Engineer: The site on this adhesin is mostly polar, rich in serine, asparagine and glutamine, with an arginine and a few hydrophobic side chains among them. How does a nanobody grip a surface that water already suits so well?

The target is: MSKRFTLAALAALPIAFASVGAQAQMARYCDGRIVANSFYSNVQSNGSRSSVPYFVQLQNQSGESIRYTVRFTAPHIIGAQNGSVVAHLASYQQVTVQLGQQNFNNPSGTGQLSQADMIRYTQVTCPR

The starting nanobody is: EVQLVESGGGLVQAGGSLRLSCVASGILDDDNYLAWYRQPPGNERDWVATIWDEFTNYADSVKGRFTVSRDNAKNTLYLQMNSLEPEDTATYYCWDANRRIWGQGTLVTVSS

The predicted pose of the binder on its target:
Amino acid sequence: MSKRFTLAALAALPIAFASVGAQAQMARYCDGRIVANSFYSNVQSNGSRSSVPYFVQLQNQSGESIRYTVRFTAPHIIGAQNGSVVAHLASYQQVTVQLGQQNFNNPSGTGQLSQADMIRYTQVTCPR
Amino acid sequence: EVQLVESGGGLVQAGGSLRLSCVASGILDDDNYLAWYRQPPGNERDWVATIWDEFTNYADSVKGRFTVSRDNAKNTLYLQMNSLEPEDTATYYCWDANRRIWGQGTLVTVSS
Repeated sequence: MSKRFTLAALAALPIAFASVGAQAQMARYCDGRIVANSFYSNVQSNGSRSSVPYFVQLQNQSGESIRYTVRFTAPHIIGAQNGSVVAHLASYQQVTVQLGQQNFNNPSGTGQLSQADMIRYTQVTCPR
Repeated sequence: EVQLVESGGGLVQAGGSLRLSCVASGILDDDNYLAWYRQPPGNERDWVATIWDEFTNYADSVKGRFTVSRDNAKNTLYLQMNSLEPEDTATYYCWDANRRIWGQGTLVTVSS
């Protein structure tokens, strides 16, 4: 009886979980019960034109479900959150909210809002 | 003078589908920034979807269920609405941002 013993050494690639670094709270709303963990955009391009949707990631920091609305008042935005839709965010949960979009006659979204701009123009309120 | 006329609304059961049309009396092409909005009873008019060139975008509440498209040869904007919910009940309007004109609206009622 012969035994074959094979050791497959899996090279442990360091799993670079895409570390966006420690997420700092970028904004606080509703007396700190809702925080924004990130603001970002995602350029979509066809090589001559681009469309740039804007996003915020919100988190409920409380132990209770919260009703909230989002308003995005930046100029030149299509489909901007206007505060009319009341949504719910369960305790400690996160949600990604699309703030609106902007279109450009350039392929890279040159002229898009910065994170500071997105923070300035975003309002989150929590109706009772 | 260009007018937009919506059609295709009606009564549908939850889980059903409808296709809305918006026919323009003038030329629609890839440069037109076109949108669908909806106004639920007793509420403000809310954005639903946009199309510009090949780019489309959707409100979070309809993503994955609704599809906007355009047929330039027919000067027509479409909204395919699938998996309809009672919360989708509204008057649906098309909007041409370049001309700053609205259609008259078409009513969609989704029953449970």

Analyst: All structures and binding effects here are computed, not measured. Numbering is sequential along each chain, not by an antibody scheme. Initially, the binder's CDR2 loop lies against the target's Gln44 to Ser51 stretch and reaches Gln98, Gln101 and Asn103. Binder Asp31 and Asp53 pair with target Arg49, binder Tyr33 and Thr50 meet target Ile78, and the framework touches target Gly79 and Ser84.

Engineer: Up, down or flat: how does T56V affect predicted binding?

Analyst: Down. The binder's Thr56 in CDR2 has no steady target contact, and valine only grazes target Gln44. Meanwhile, binder Asn57 and the Tyr58 backbone lose their hydrogen bonds to target Gln98, so the threonine may help position its neighbors.

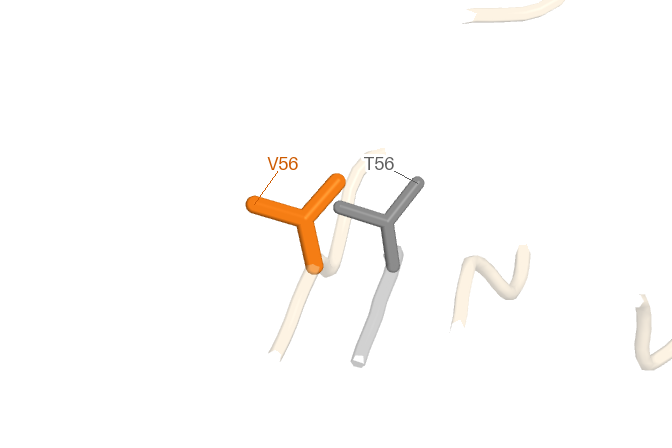
T56V has no target residue near enough to draw; close-ups show the old side chain in gray, the new in orange and target residues in blue. Only one of the repeated predictions is pictured each time, with dashes for its possible hydrogen bonds; the discussion ignores those that don't recur across predictions.

Engineer: Would F55T make the binder better?

Analyst: Probably not; it looks far worse. The binder's Phe55 in CDR2 rests against target Gln44, Ser45, Asn46, Arg49, Ser50 and Ser51. With threonine, no reliable binding arrangement emerges. A small polar side chain presumably cannot cover what the broad ring does.

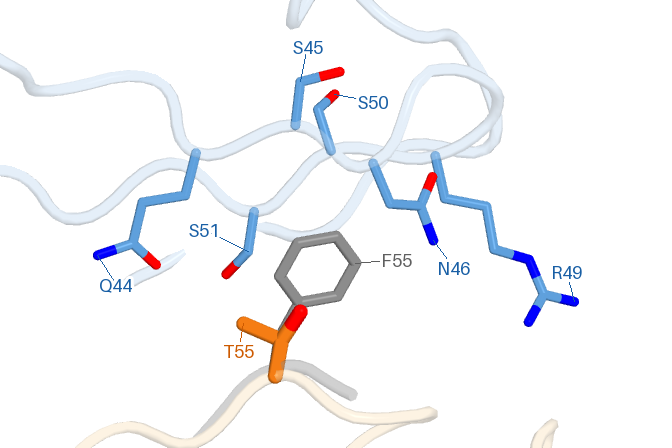
F55T is laid onto the earlier design's pose, with target Gln44 to Asn46 and Arg49 to Ser51.

Engineer: Judge E54G: does predicted binding drop?

Analyst: Yes, it drops. The binder's Glu54 leans on target Asn46, while glycine keeps no lasting contact. Removing the side chain may also loosen CDR2.

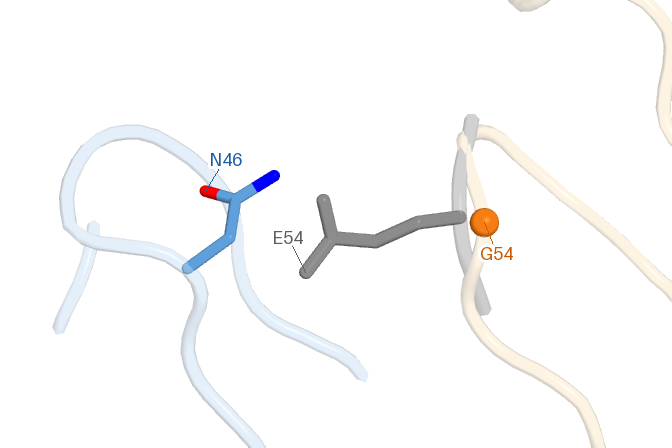
E54G is shown with target Asn46.

Engineer: How does D53G change affinity?

Analyst: Probably lowers it sharply. The binder's Asp53 sits against target Arg49 and forms a salt bridge with it. Glycine offers neither charge nor side chain, and the mutant cannot be placed with confidence, which suggests this pairing anchors the loop.

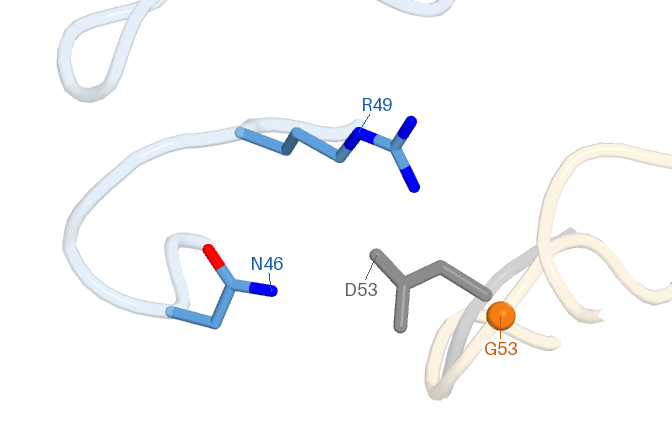
D53G is laid onto the earlier design's pose, with target Asn46 and Arg49.

Engineer: Is predicted binding up, down or flat with Y33W?

Analyst: Up. The binder's Tyr33 in CDR1 contacts target Ile78 and Asn103. Tryptophan keeps both and reaches Gln102, and its larger nonpolar surface may suit the isoleucine. This mutant becomes the best design so far.

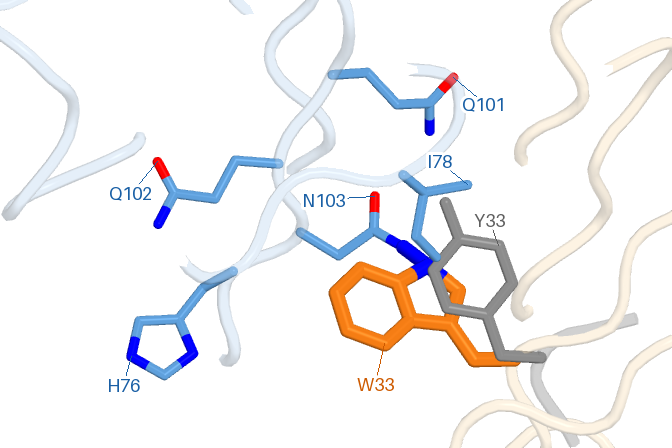
Y33W is shown with target His76, Ile78, Gln101, Gln102 and Asn103.

Engineer: Would D53E improve that design?

Analyst: Probably not; it looks much worse. Glutamate retains both the packing and the salt bridge with target Arg49, so the contacts don't explain the loss. Its extra methylene may strain the fit; charge alone seems insufficient.

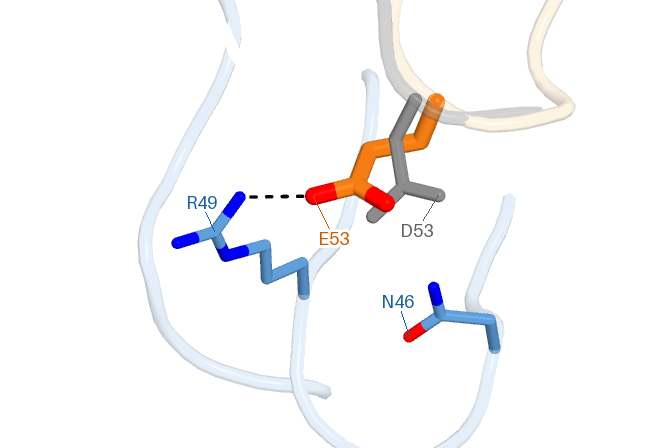
D53E is shown with target Asn46 and Arg49.

Engineer: Judge E54Y: does predicted binding fall?

Analyst: Yes, steeply. Tyrosine still meets target Asn46, as glutamate does, but binder Asp53 stops packing against target Arg49. The ring may disturb that neighbor. Since glycine also fares worse, glutamate's negative charge near the arginine could matter too.

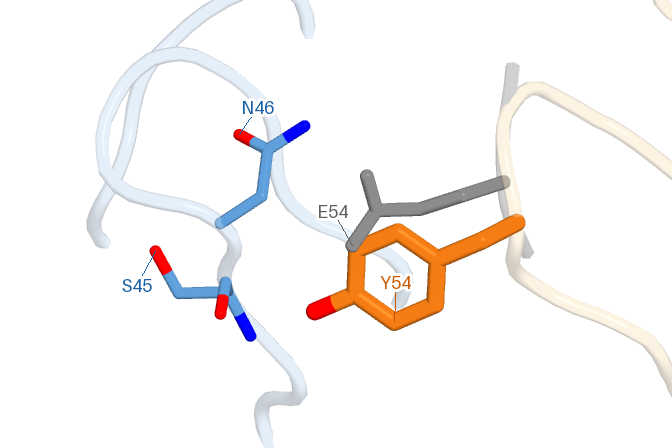
E54Y is shown with target Ser45 and Asn46.

Engineer: What does F55I do to affinity?

Analyst: Probably lowers it greatly. Phenylalanine's spread of contacts between target Gln44 and Ser51 gives way to an uncertain placement. Isoleucine is hydrophobic yet fares badly like threonine, so the ring's size and flatness seem to count.

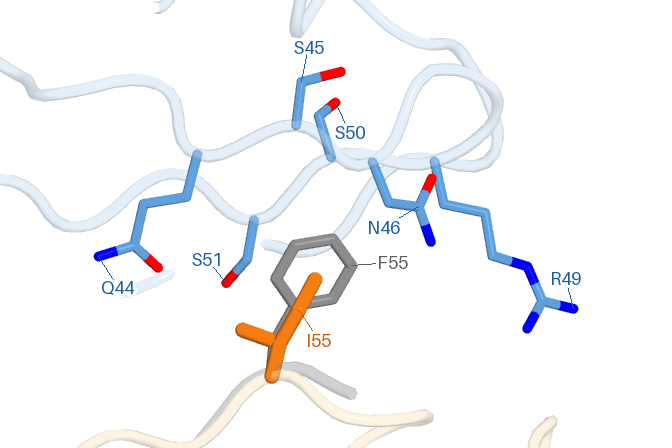
F55I is laid onto the earlier design's pose, with target Gln44 to Asn46 and Arg49 to Ser51.

Engineer: With Trp33 now in the binder, does E54G send predicted binding up, down or flat?

Analyst: Down again. The contact between binder position 54 and target Asn46 disappears. Binder Asp53 picks up a hydrogen bond to that asparagine, but apparently this does not compensate.

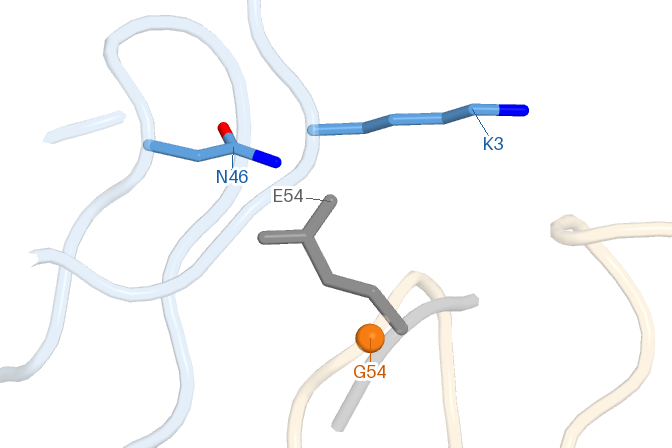
E54G is shown with target Lys3 and Asn46.

Engineer: Would W52Q make a better binder?

Analyst: Probably not; it looks far worse. The binder's Trp52 in CDR2 lies against target Arg49 and Asn103. Glutamine instead touches Ile78 and hydrogen-bonds to Gln101 and Asn103, and the nanobody shifts. Binder Trp33 trades target Asn103 for Gly79, Gln98 and a hydrogen bond to Gln101. The salt bridge from binder Asp31 to target Arg49 goes, as does a backbone hydrogen bond from binder Arg45 to target Asn82. The new polar contacts seem a poor substitute for an aromatic face against arginine.

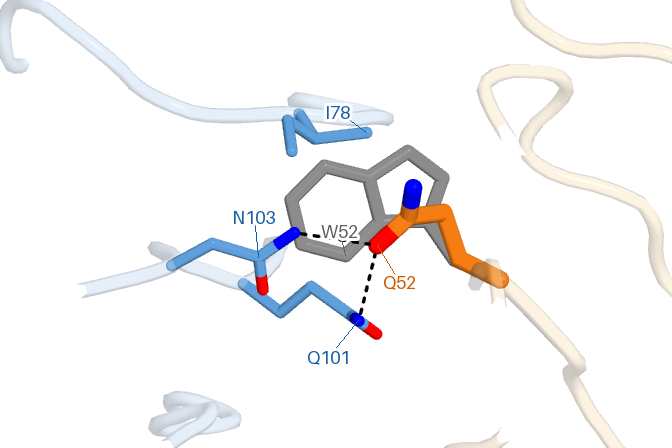
W52Q is shown with the old binder laid onto the new pose, beside target Ile78, Gln101 and Asn103.

Engineer: Judge T50M: does predicted binding drop?

Analyst: No, it climbs. The binder's Thr50, at the start of CDR2, touches target Ile78. Methionine keeps that contact and extends to Gln101, plausibly filling space with its flexible, nonpolar chain. The best design so far now carries Y33W+T50M.

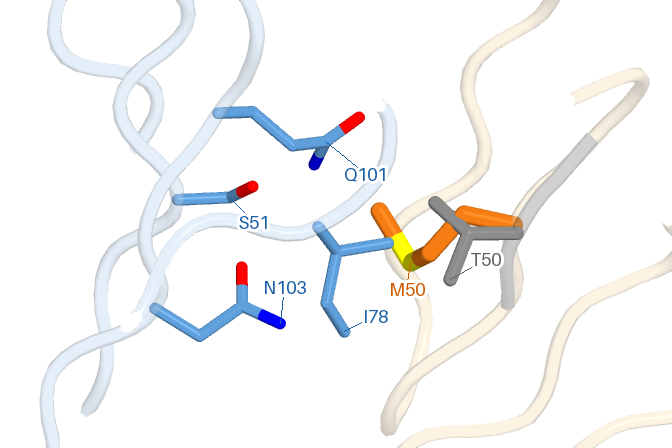
T50M is shown with target Ser51, Ile78, Gln101 and Asn103.

Engineer: How does N57Y change affinity?

Analyst: Probably lowers it a great deal. The binder's Asn57 in CDR2 hydrogen-bonds to target Gln98 and Gln101 and nestles against the latter. Tyrosine leaves no dependable model of the complex. A bulky ring likely cannot reproduce that compact pairing of amides.

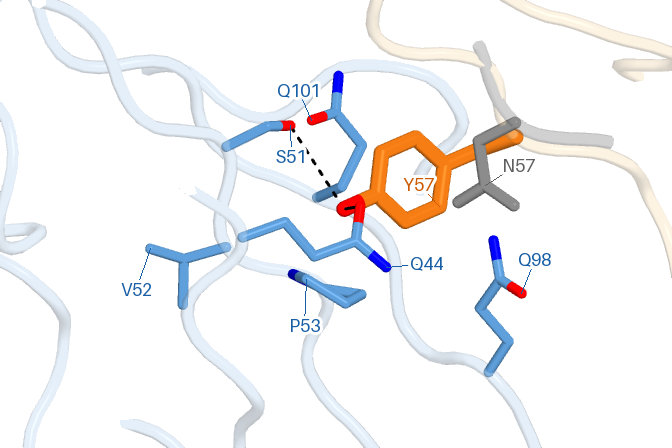
N57Y is shown with target Gln44, Ser51, Val52, Pro53, Gln98 and Gln101.

Engineer: Up, down or flat for predicted binding with M50R?

Analyst: Far down. The binder's Met50 fits against target Ile78 and Gln101, whereas the arginine mutant finds no convincing placement. Length alone seems not to be the benefit, and burying a charge beside isoleucine is probably costly.

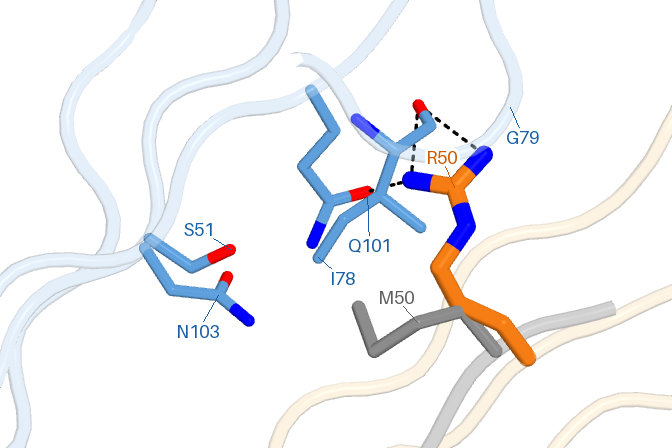
M50R is shown with target Ser51, Ile78, Gly79, Gln101 and Asn103.

Engineer: Would F55I help now that the binder has Met50?

Analyst: Probably not; it again looks far worse. Without the ring lying along target Gln44 to Asn46 and Arg49 to Ser51, the placement is once more uncertain. The gain at position 50 does not appear to cover this loss.

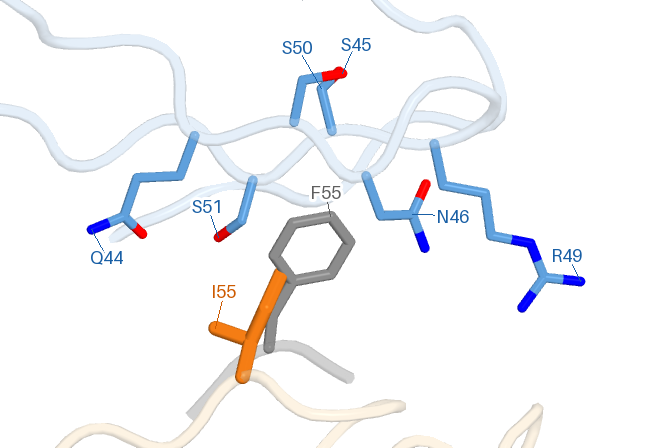
F55I is shown with target Gln44 to Asn46 and Arg49 to Ser51.

Engineer: Judge A97I: does predicted binding drop?

Analyst: No, it holds about steady. The binder's Ala97 in CDR3 only brushes target Ile78, and isoleucine makes fuller contact. That brings no clear gain, perhaps because other binder residues already cover Ile78, so Ala97 stays.

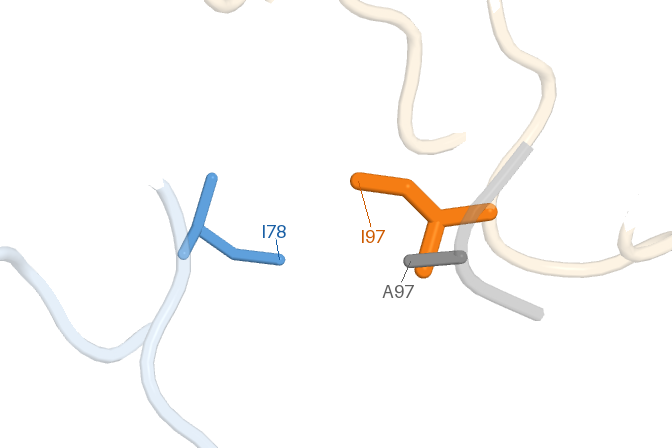
A97I is shown with target Ile78.

Engineer: How does W33I change affinity?

Analyst: Probably raises it. In this design, binder Trp33 touches target Ile78 and Asn103. Isoleucine keeps only Ile78, while binder Asp60 regains a hydrogen bond to the target's Gln98 backbone, also seen in the starting design. Tryptophan beats tyrosine and isoleucine now beats tryptophan, so nonpolar fit may matter more than size, though the latter comparison includes Met50. This mutation is kept.

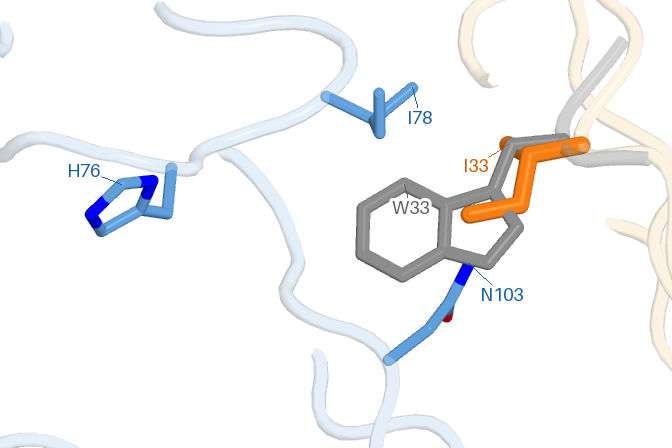
W33I is shown with target His76, Ile78 and Asn103.

Engineer: Which design comes out best overall?

Analyst: The one carrying Y33I+T50M. It is predicted to bind far better than the start, with a confidently modelled interface.

Its sequence is: EVQLVESGGGLVQAGGSLRLSCVASGILDDDNILAWYRQPPGNERDWVAMIWDEFTNYADSVKGRFTVSRDNAKNTLYLQMNSLEPEDTATYYCWDANRRIWGQGTLVTVSS

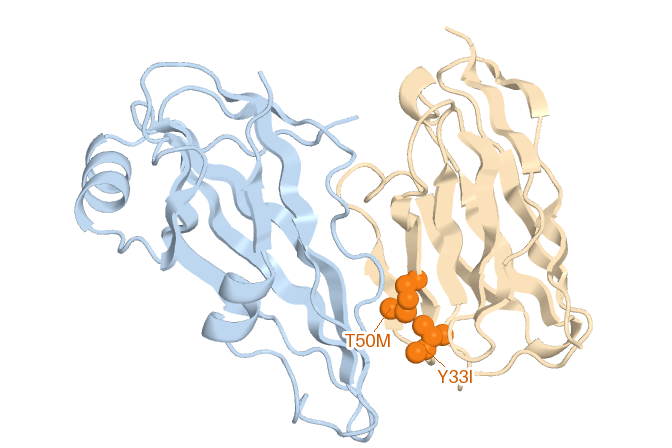
The final complex has the target in pale blue and the binder in pale orange, with the side chains changed by Y33I+T50M as orange spheres.

Engineer: So what does this target want from a binder?

Analyst: The predictions favor nonpolar side chains around target Ile78, with isoleucine at binder position 33 and methionine at 50. They favor aromatic faces too: binder Trp52 against target Arg49 and Asn103, and binder Phe55 along the Gln44 to Ser51 stretch.

Among polar residues, they favor the binder's short, acidic Asp53 at target Arg49, Glu54 beside target Asn46, and Asn57 bonding to target Gln98 and Gln101, with Thr56 kept next door. Binder Asp31, Tyr58, Asp60 and framework residues 44 to 47 also make contacts, but no mutant tests them directly.

The predictions argue against arginine at binder position 50, giving up the rings at 52 or 55, lengthening the acid at 53, glycine at 53 or 54, and tyrosine at 54 or 57. Extra bulk at 97 offers no clear predicted benefit.